User: How can a helical binder grip a site where greasy prolines, valines and leucines lie among aromatic and charged side chains? The target is a VOC family protein from Kribbella, and the binder is an 89-residue minibinder.

Target: MEDPSKTTPRAASEDLGMGRIVHVEIVAEDHDRAAKFYREVFAWEVTPAPVPDGYLLAATGPGEGIDGAIMSSRYQSQPTIAWIEVDDLQATLEGARAAGGTPIGEIQDLPGVGRLSYLRDTEGVLVGLRQA

Starting binder: QKKKKKKKKKKKKIRKILKKFVEAFQEYLEVEEEIEENADEMSEEEYERKERRLEELLEERRKLWEKLEDDPEAYAYLGVAYRILKKKQ

Structure prediction before any mutation:
Amino acid sequence: MEDPSKTTPRAASEDLGMGRIVHVEIVAEDHDRAAKFYREVFAWEVTPAPVPDGYLLAATGPGEGIDGAIMSSRYQSQPTIAWIEVDDLQATLEGARAAGGTPIGEIQDLPGVGRLSYLRDTEGVLVGLRQA
Amino acid sequence: QKKKKKKKKKKKKIRKILKKFVEAFQEYLEVEEEIEENADEMSEEEYERKERRLEELLEERRKLWEKLEDDPEAYAYLGVAYRILKKKQ
């Protein structure tokens, strides 16, 4: 922490919930073909989620980094979707609107998952948001 | 105004279905973990009961899926929701 006065309302731990990317979705026309590519080239462990066909969980390796998913273009047309975890989803959406972005849809409050939403940034890029 | 009211009613229905879907995911993962953790000590009767529960949850998932009526937004939430629940184990 370089300037403690800028983080004064924070708890003791560093950077918890300050808008970190926690999940990435790679959208593919043929998700099984894509899974084969990532397994062969990067040694990802890719396993299906128990949802309708087309959502594959990707464990990208041990250590630092993030895991993701490979998903069917049936669900999304944007090739890559980042998911950002935030402390206060409602406040984040209001701040995004004030900054020129556009909240998309409704907040989904799901048991054991937290609150999920989407927005489009100033460039029209779709981003997923999660509040634990 | 009728179109707005129909869209709002559809969104409320989908929201309820998503919650039930996620609750079924949670129980499925919990039962699956109980079987894995207690395999050496579990009676055959208890194992069969838990397997029947897993089958019931899969059927409930199928019924809930039919009610989502091919809504792409609902599908998008379920994948990431499952990933989050799986990581908590």
């Amino acid at each position: 922490m370089e300037d403690p006065s800028k983080t004064t309302p924070r708890a003791a731990s560093e950077d918890l919930g300050m808008g970190r990317i926690v999940h990435v979705e790679i959208v593919a026309e043929d998700h099984d073909r894509a899974a084969k590519f990532y397994r062969e080239v990067f040694a990802w462990e890719v396993t299906p989620a128990p949802v309708p066909d087309g959502y594959l969980l990707a464990a990208t390796g041990p250590g630092e980094g993030i895991d993701g998913a490979i998903m069917s273009s049936r669900y999304q047309s944007q090739p890559t979707i980042a998911w950002i975890e935030v402390d206060d989803l409602q406040a984040t959406l209001e701040g995004a609107r004030a900054a020129g972005g556009t909240p998309i849809g409704e907040i989904q409050d799901l048991p054991g998952v937290g609150r999920l939403s989407y927005l489009r940034d100033t460039e029209g890029v779709l981003v997923g948001l999660r509040q634990a | 105004q009728k179109k707005k009211k129909k869209k709002k009613k559809k969104k409320k229905k989908i929201r309820k279905i998503l919650k039930k879907f996620v609750e079924a995911f949670q129980e499925y993962l919990e039962v699956e973990e109980e079987i894995e953790e207690n395999a050496d000590e579990m009676s055959e009767e208890e194992y069969e009961r838990k397997e029947r529960r897993l089958e019931e949850l899969l059927e409930e998932r199928r019924k809930l899926w039919e009610k989502l009526e091919d809504d792409p937004e609902a599908y998008a939430y379920l994948g990431v929701a499952y990933r989050i629940l799986k990581k908590k184990q």

Expert: It has to cover the nonpolar patches on the target's strands and loops while leaving polar groups with partners or water. Every structure and outcome here is computed, a model's estimate of binding rather than a measurement.

User: What happens with Val22Ile in the binder's helix 1 and Ile84Val in helix 3?

Expert: Predicted binding is weaker than at the start. Val22 rests against target Leu110 and Pro111, whereas the larger isoleucine only grazes Pro111 and Val113. Val84 keeps isoleucine's partners, target Val113 and Arg130. The fit may suffer, but neither change can be blamed alone.

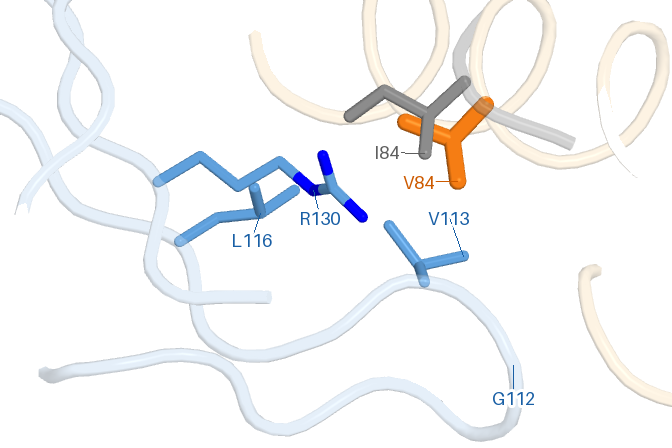
Ile84Val near target Val113 and Arg130, with the old side chain gray, the new one orange and target residues blue. Throughout, dashed lines are the polar contacts of just the one model drawn; only those that persist from model to model count as bonds in the text.

User: And Arg61Leu in helix 2 with Ala81Ser in helix 3?

Expert: This mutant ranks far higher and becomes the best design so far. Arg61's hydrogen bond to the backbone of target Pro50 gives way to leucine lying against Pro50 and Val51, while Ser81 touches target Val113 as alanine does. Leucine plausibly suits that nonpolar loop, though the two changes share the credit.

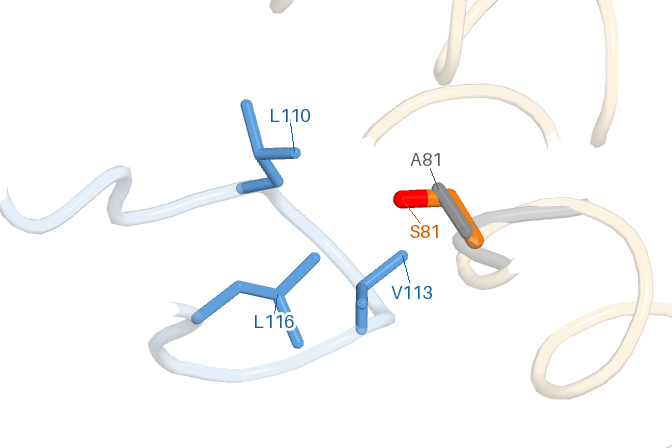
Ala81Ser beside target Leu110, Val113 and Leu116.

User: Building on that, what about Val80Phe in helix 3?

Expert: Predicted binding is essentially unchanged, so valine stays. The ring keeps target His23 and Trp83 and also reaches Leu116 and Arg130. Binder Tyr75 and Tyr77 lose hydrogen bonds to the target backbone, perhaps offsetting that gain.

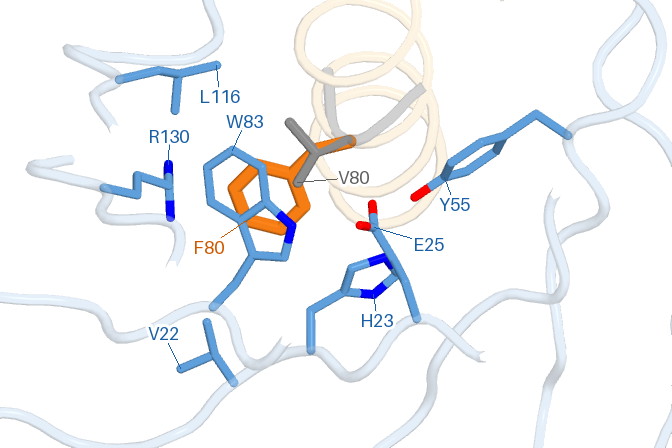
Val80Phe with target His23, Trp83, Leu116 and Arg130.

User: What does Ile84Val do alone?

Expert: It is expected to reduce affinity sharply and is dropped. The shorter side chain still meets target Val113 and Arg130, so its own contacts don't explain the result. Farther off, helix 1 loses contacts with target Val51, Gln108 and Pro111, suggesting that the binder shifts.

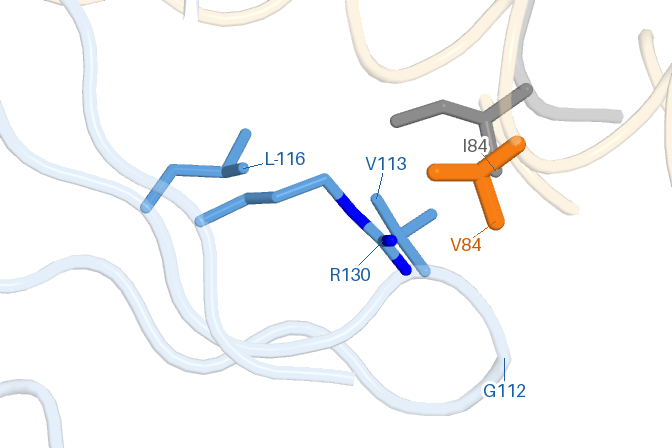
Ile84Val among target Gly112, Val113, Leu116 and Arg130.

User: And Ala76Gly, also in helix 3?

Expert: Predicted binding is improved, making this the best design so far. Alanine presses against target Tyr118, while glycine only brushes Glu25, Trp83 and Tyr118. Glycine usually destabilizes a helix, but removing the methyl group may let this one settle more comfortably on the target's strands.

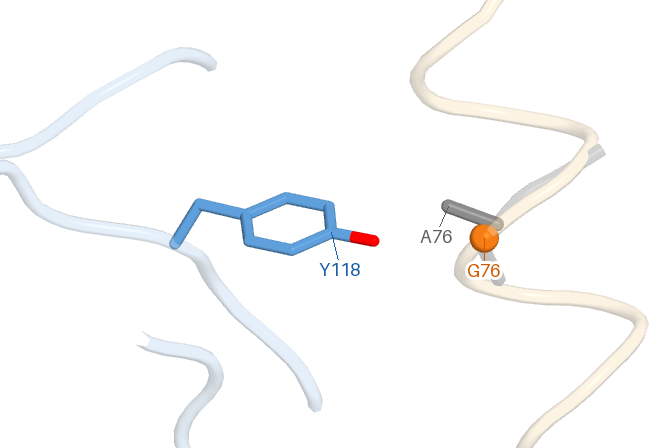
Ala76Gly next to target Tyr118.

User: With Gly76 in place, how do Glu23Ala and Tyr28Phe in helix 1 fare?

Expert: Together they are predicted to be harmless, but offer no gain and are not kept. Ala23 gives up glutamate's contact with target Pro111, while Phe28 covers target Pro50 as tyrosine does. That contact seems to need no hydroxyl.

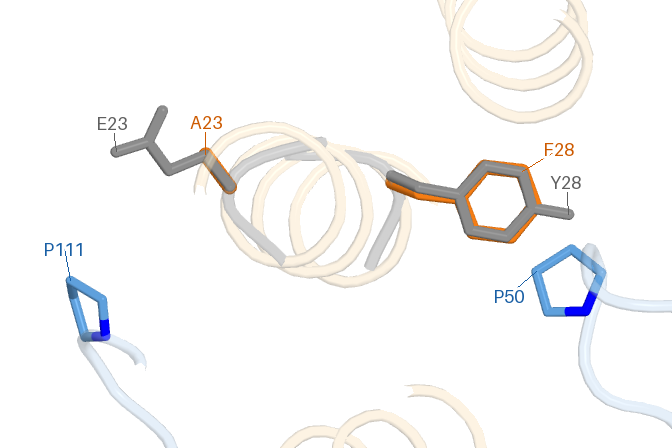
Tyr28Phe and Glu23Ala with target Pro50 and Pro111.

User: What about Glu73Asn in helix 3?

Expert: It ranks about the same, so glutamate stays. Glutamate skims target Ile104, Gly105 and Tyr118, whereas the shorter, neutral asparagine settles against Tyr118. Binder Asp70 loses its salt bridge to target Arg74, possibly cancelling any benefit.

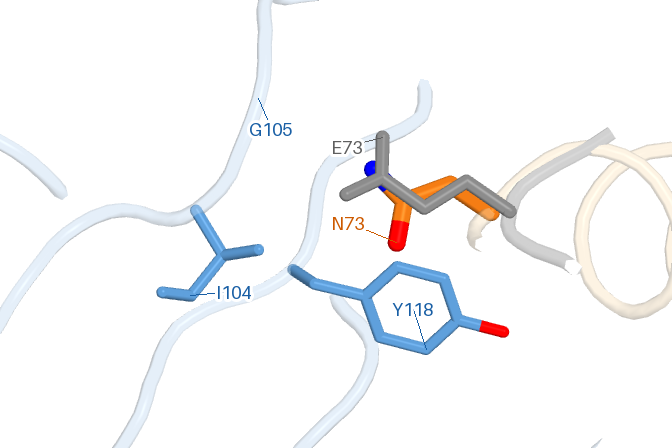
Glu73Asn near target Ile104, Gly105 and Tyr118.

User: And Arg15Lys in helix 1 with Tyr82Phe in helix 3?

Expert: Predicted binding holds steady, and neither is adopted. Lysine preserves the salt bridge to target Glu106 and adds a hydrogen bond to the Ile107 backbone. Phenylalanine retains target Ala49, Pro50 and Leu57 and adds Pro48. Keeping both the charge and the ring probably explains the tolerance.

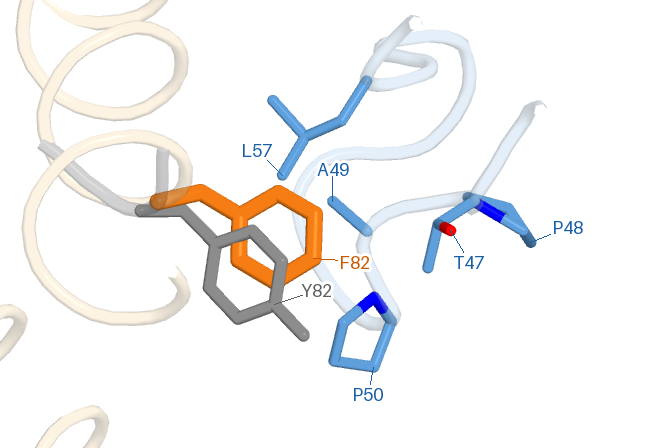
Tyr82Phe with target Pro48, Ala49, Pro50 and Leu57.

User: How does Trp65His in helix 2 do?

Expert: It ranks lower, so tryptophan remains. Tryptophan spans target Val51, Pro52 and Tyr75, but histidine no longer reaches the tyrosine. Its smaller, more polar ring probably covers this patch less well.

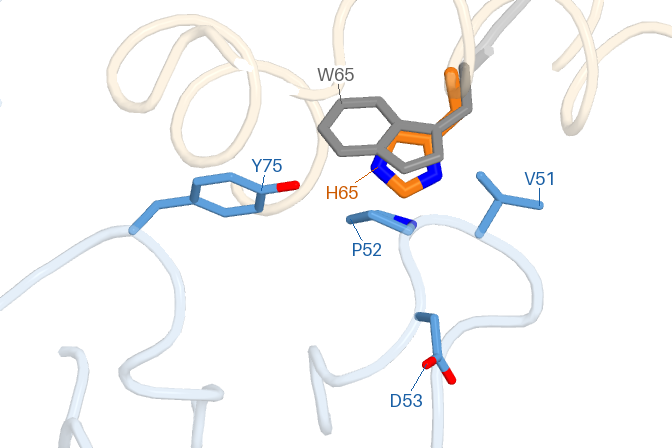
Trp65His beside target Val51, Pro52 and Tyr75.

User: What about Tyr82Arg and Lys86Leu, both in helix 3?

Expert: Predicted binding is much weaker, and the pair is discarded. Tyrosine lies against target Ala49, Pro50 and Leu57, whereas arginine only skirts Ala49, Val51 and Tyr55. Leu86 also loosens lysine's contact with target Leu57. Putting a charge where a ring covers nonpolar surface is a plausible cause, but neither change is isolated.

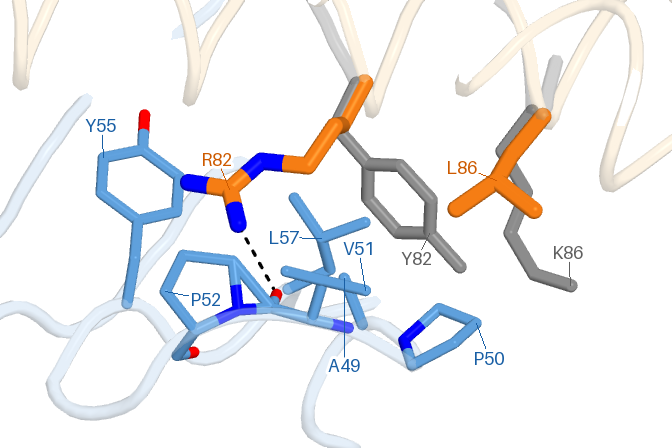
Tyr82Arg and Lys86Leu near target Ala49, Pro50, Val51, Tyr55 and Leu57.

User: And Tyr77Ile in helix 3 together with Val80Phe?

Expert: The mutant ranks level with the best design so far, which stands. Ile77 holds target Leu116 and Tyr118 but loses tyrosine's reach to Trp83, Gln108 and Ser117. Phe80 adds target Arg130, so one side chain may compensate for the other.

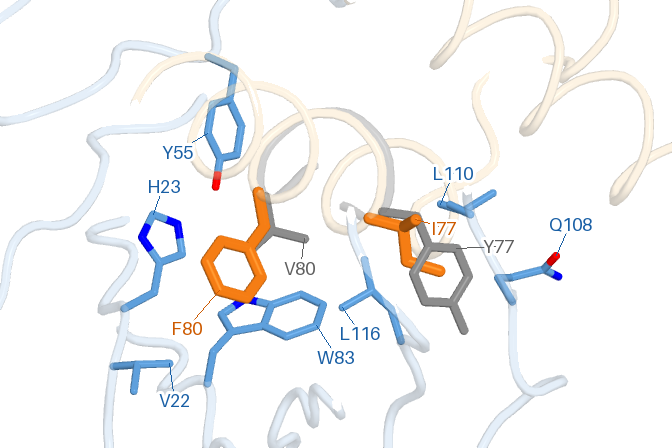
Tyr77Ile and Val80Phe with target His23, Trp83, Gln108 and Leu116.

User: What does Val80Phe do alone, now that Gly76 is present?

Expert: Predicted binding is again unchanged, and valine stays. Valine already touches target His23, Trp83 and Leu116 here, so the ring adds only Arg130. There appears to be room for bulk, but no reward for it.

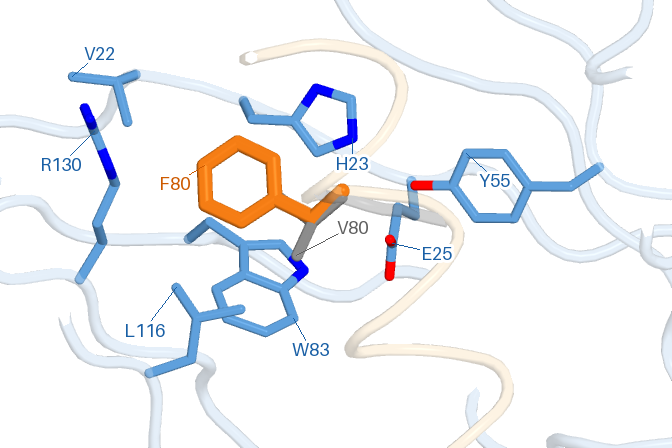
Val80Phe amid target His23, Trp83, Leu116 and Arg130.

User: And Ile84Val alongside Gly76?

Expert: Here it is predicted to be harmless, though isoleucine is retained. Both side chains meet target Val113 and Arg130. The same change is predicted to be very harmful alongside Ala76, so its cost may depend on how helix 3 sits; the local contacts don't show why.

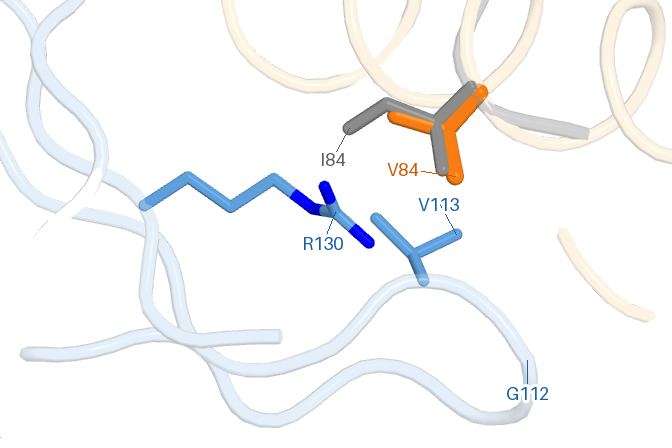
Ile84Val next to target Gly112, Val113 and Arg130.

User: What about Arg15Lys with Tyr75Ala in the binder's helix 3?

Expert: The ranking hardly moves, and neither is carried forward. Lys15 touches target Glu106, now without the salt bridge, and hydrogen bonds to the Ile107 backbone. Ala75 keeps only the target's own Tyr75, giving up Pro52, Tyr55, Met71 and hydrogen bonds to the backbone from Asp53 to Tyr55. The contacts don't explain why so much can go.

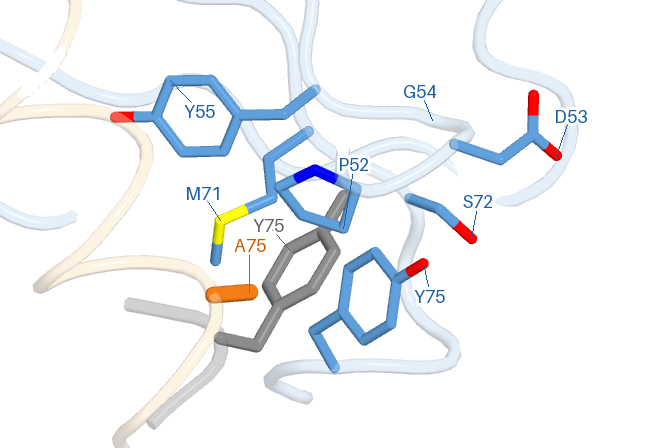
Tyr75Ala with target Pro52, Asp53, Gly54, Tyr55, Met71 and Tyr75.

User: How about Glu23Asp in helix 1?

Expert: No real change in affinity is expected, so glutamate stays. The shorter aspartate nearly loses touch with target Pro111. As with the mutant carrying Ala23, this suggests the contact matters little.

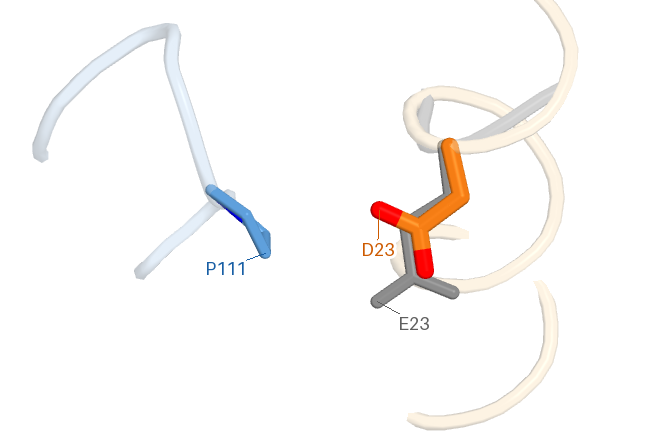
Glu23Asp beside target Pro111.

User: And Leu58Ile in helix 2?

Expert: Predicted binding is about the same, and leucine is kept. Leucine leans on target Pro50, while isoleucine, branching closer to the backbone, only grazes Pro50 and Val51. Close contact here seems dispensable.

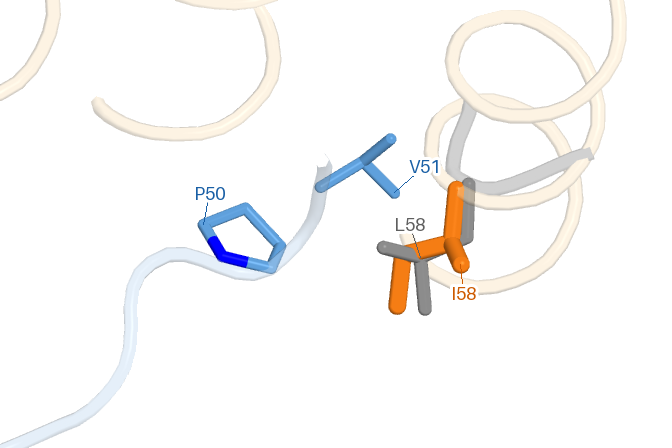
Leu58Ile near target Pro50 and Val51.

User: Which design comes out best overall?

Expert: The one carrying Arg61Leu, Ala76Gly and Ala81Ser. It ranks far higher than the start, and its interface is predicted with confidence.

Final binder: QKKKKKKKKKKKKIRKILKKFVEAFQEYLEVEEEIEENADEMSEEEYERKERRLEELLEELRKLWEKLEDDPEAYGYLGVSYRILKKKQ

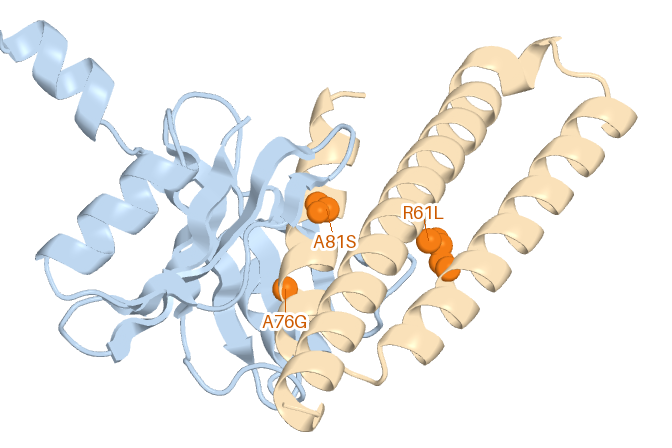
The whole final complex, with the target pale blue, the binder pale orange and side chains that differ from the start as orange spheres.

User: So what does this target want from a binder?

Expert: The predictions favor nonpolar cover for the target's Ala49 to Pro52 loop: a large aromatic at binder position 65, tyrosine or phenylalanine at 82, and leucine at 61, whose support comes jointly with Ser81.

Along the target's strands, they favor glycine over alanine at binder position 76 and accept valine or phenylalanine at 80. Binder Val22 and Ile84 flank target Val113, with isoleucine the safer choice at 84. Binder Arg83 hydrogen bonds to target His23, though its importance is untested. Binder positions 15, 23, 28, 58, 73, 75 and 77 appear tolerant of the changes tried, several only in pairs.

The predictions argue against histidine at binder position 65, Arg82 with Leu86, and Ile22 with Val84. They also caution against judging by added contacts alone, since a bigger side chain can gain nothing where a smaller one ranks higher elsewhere in the same helix.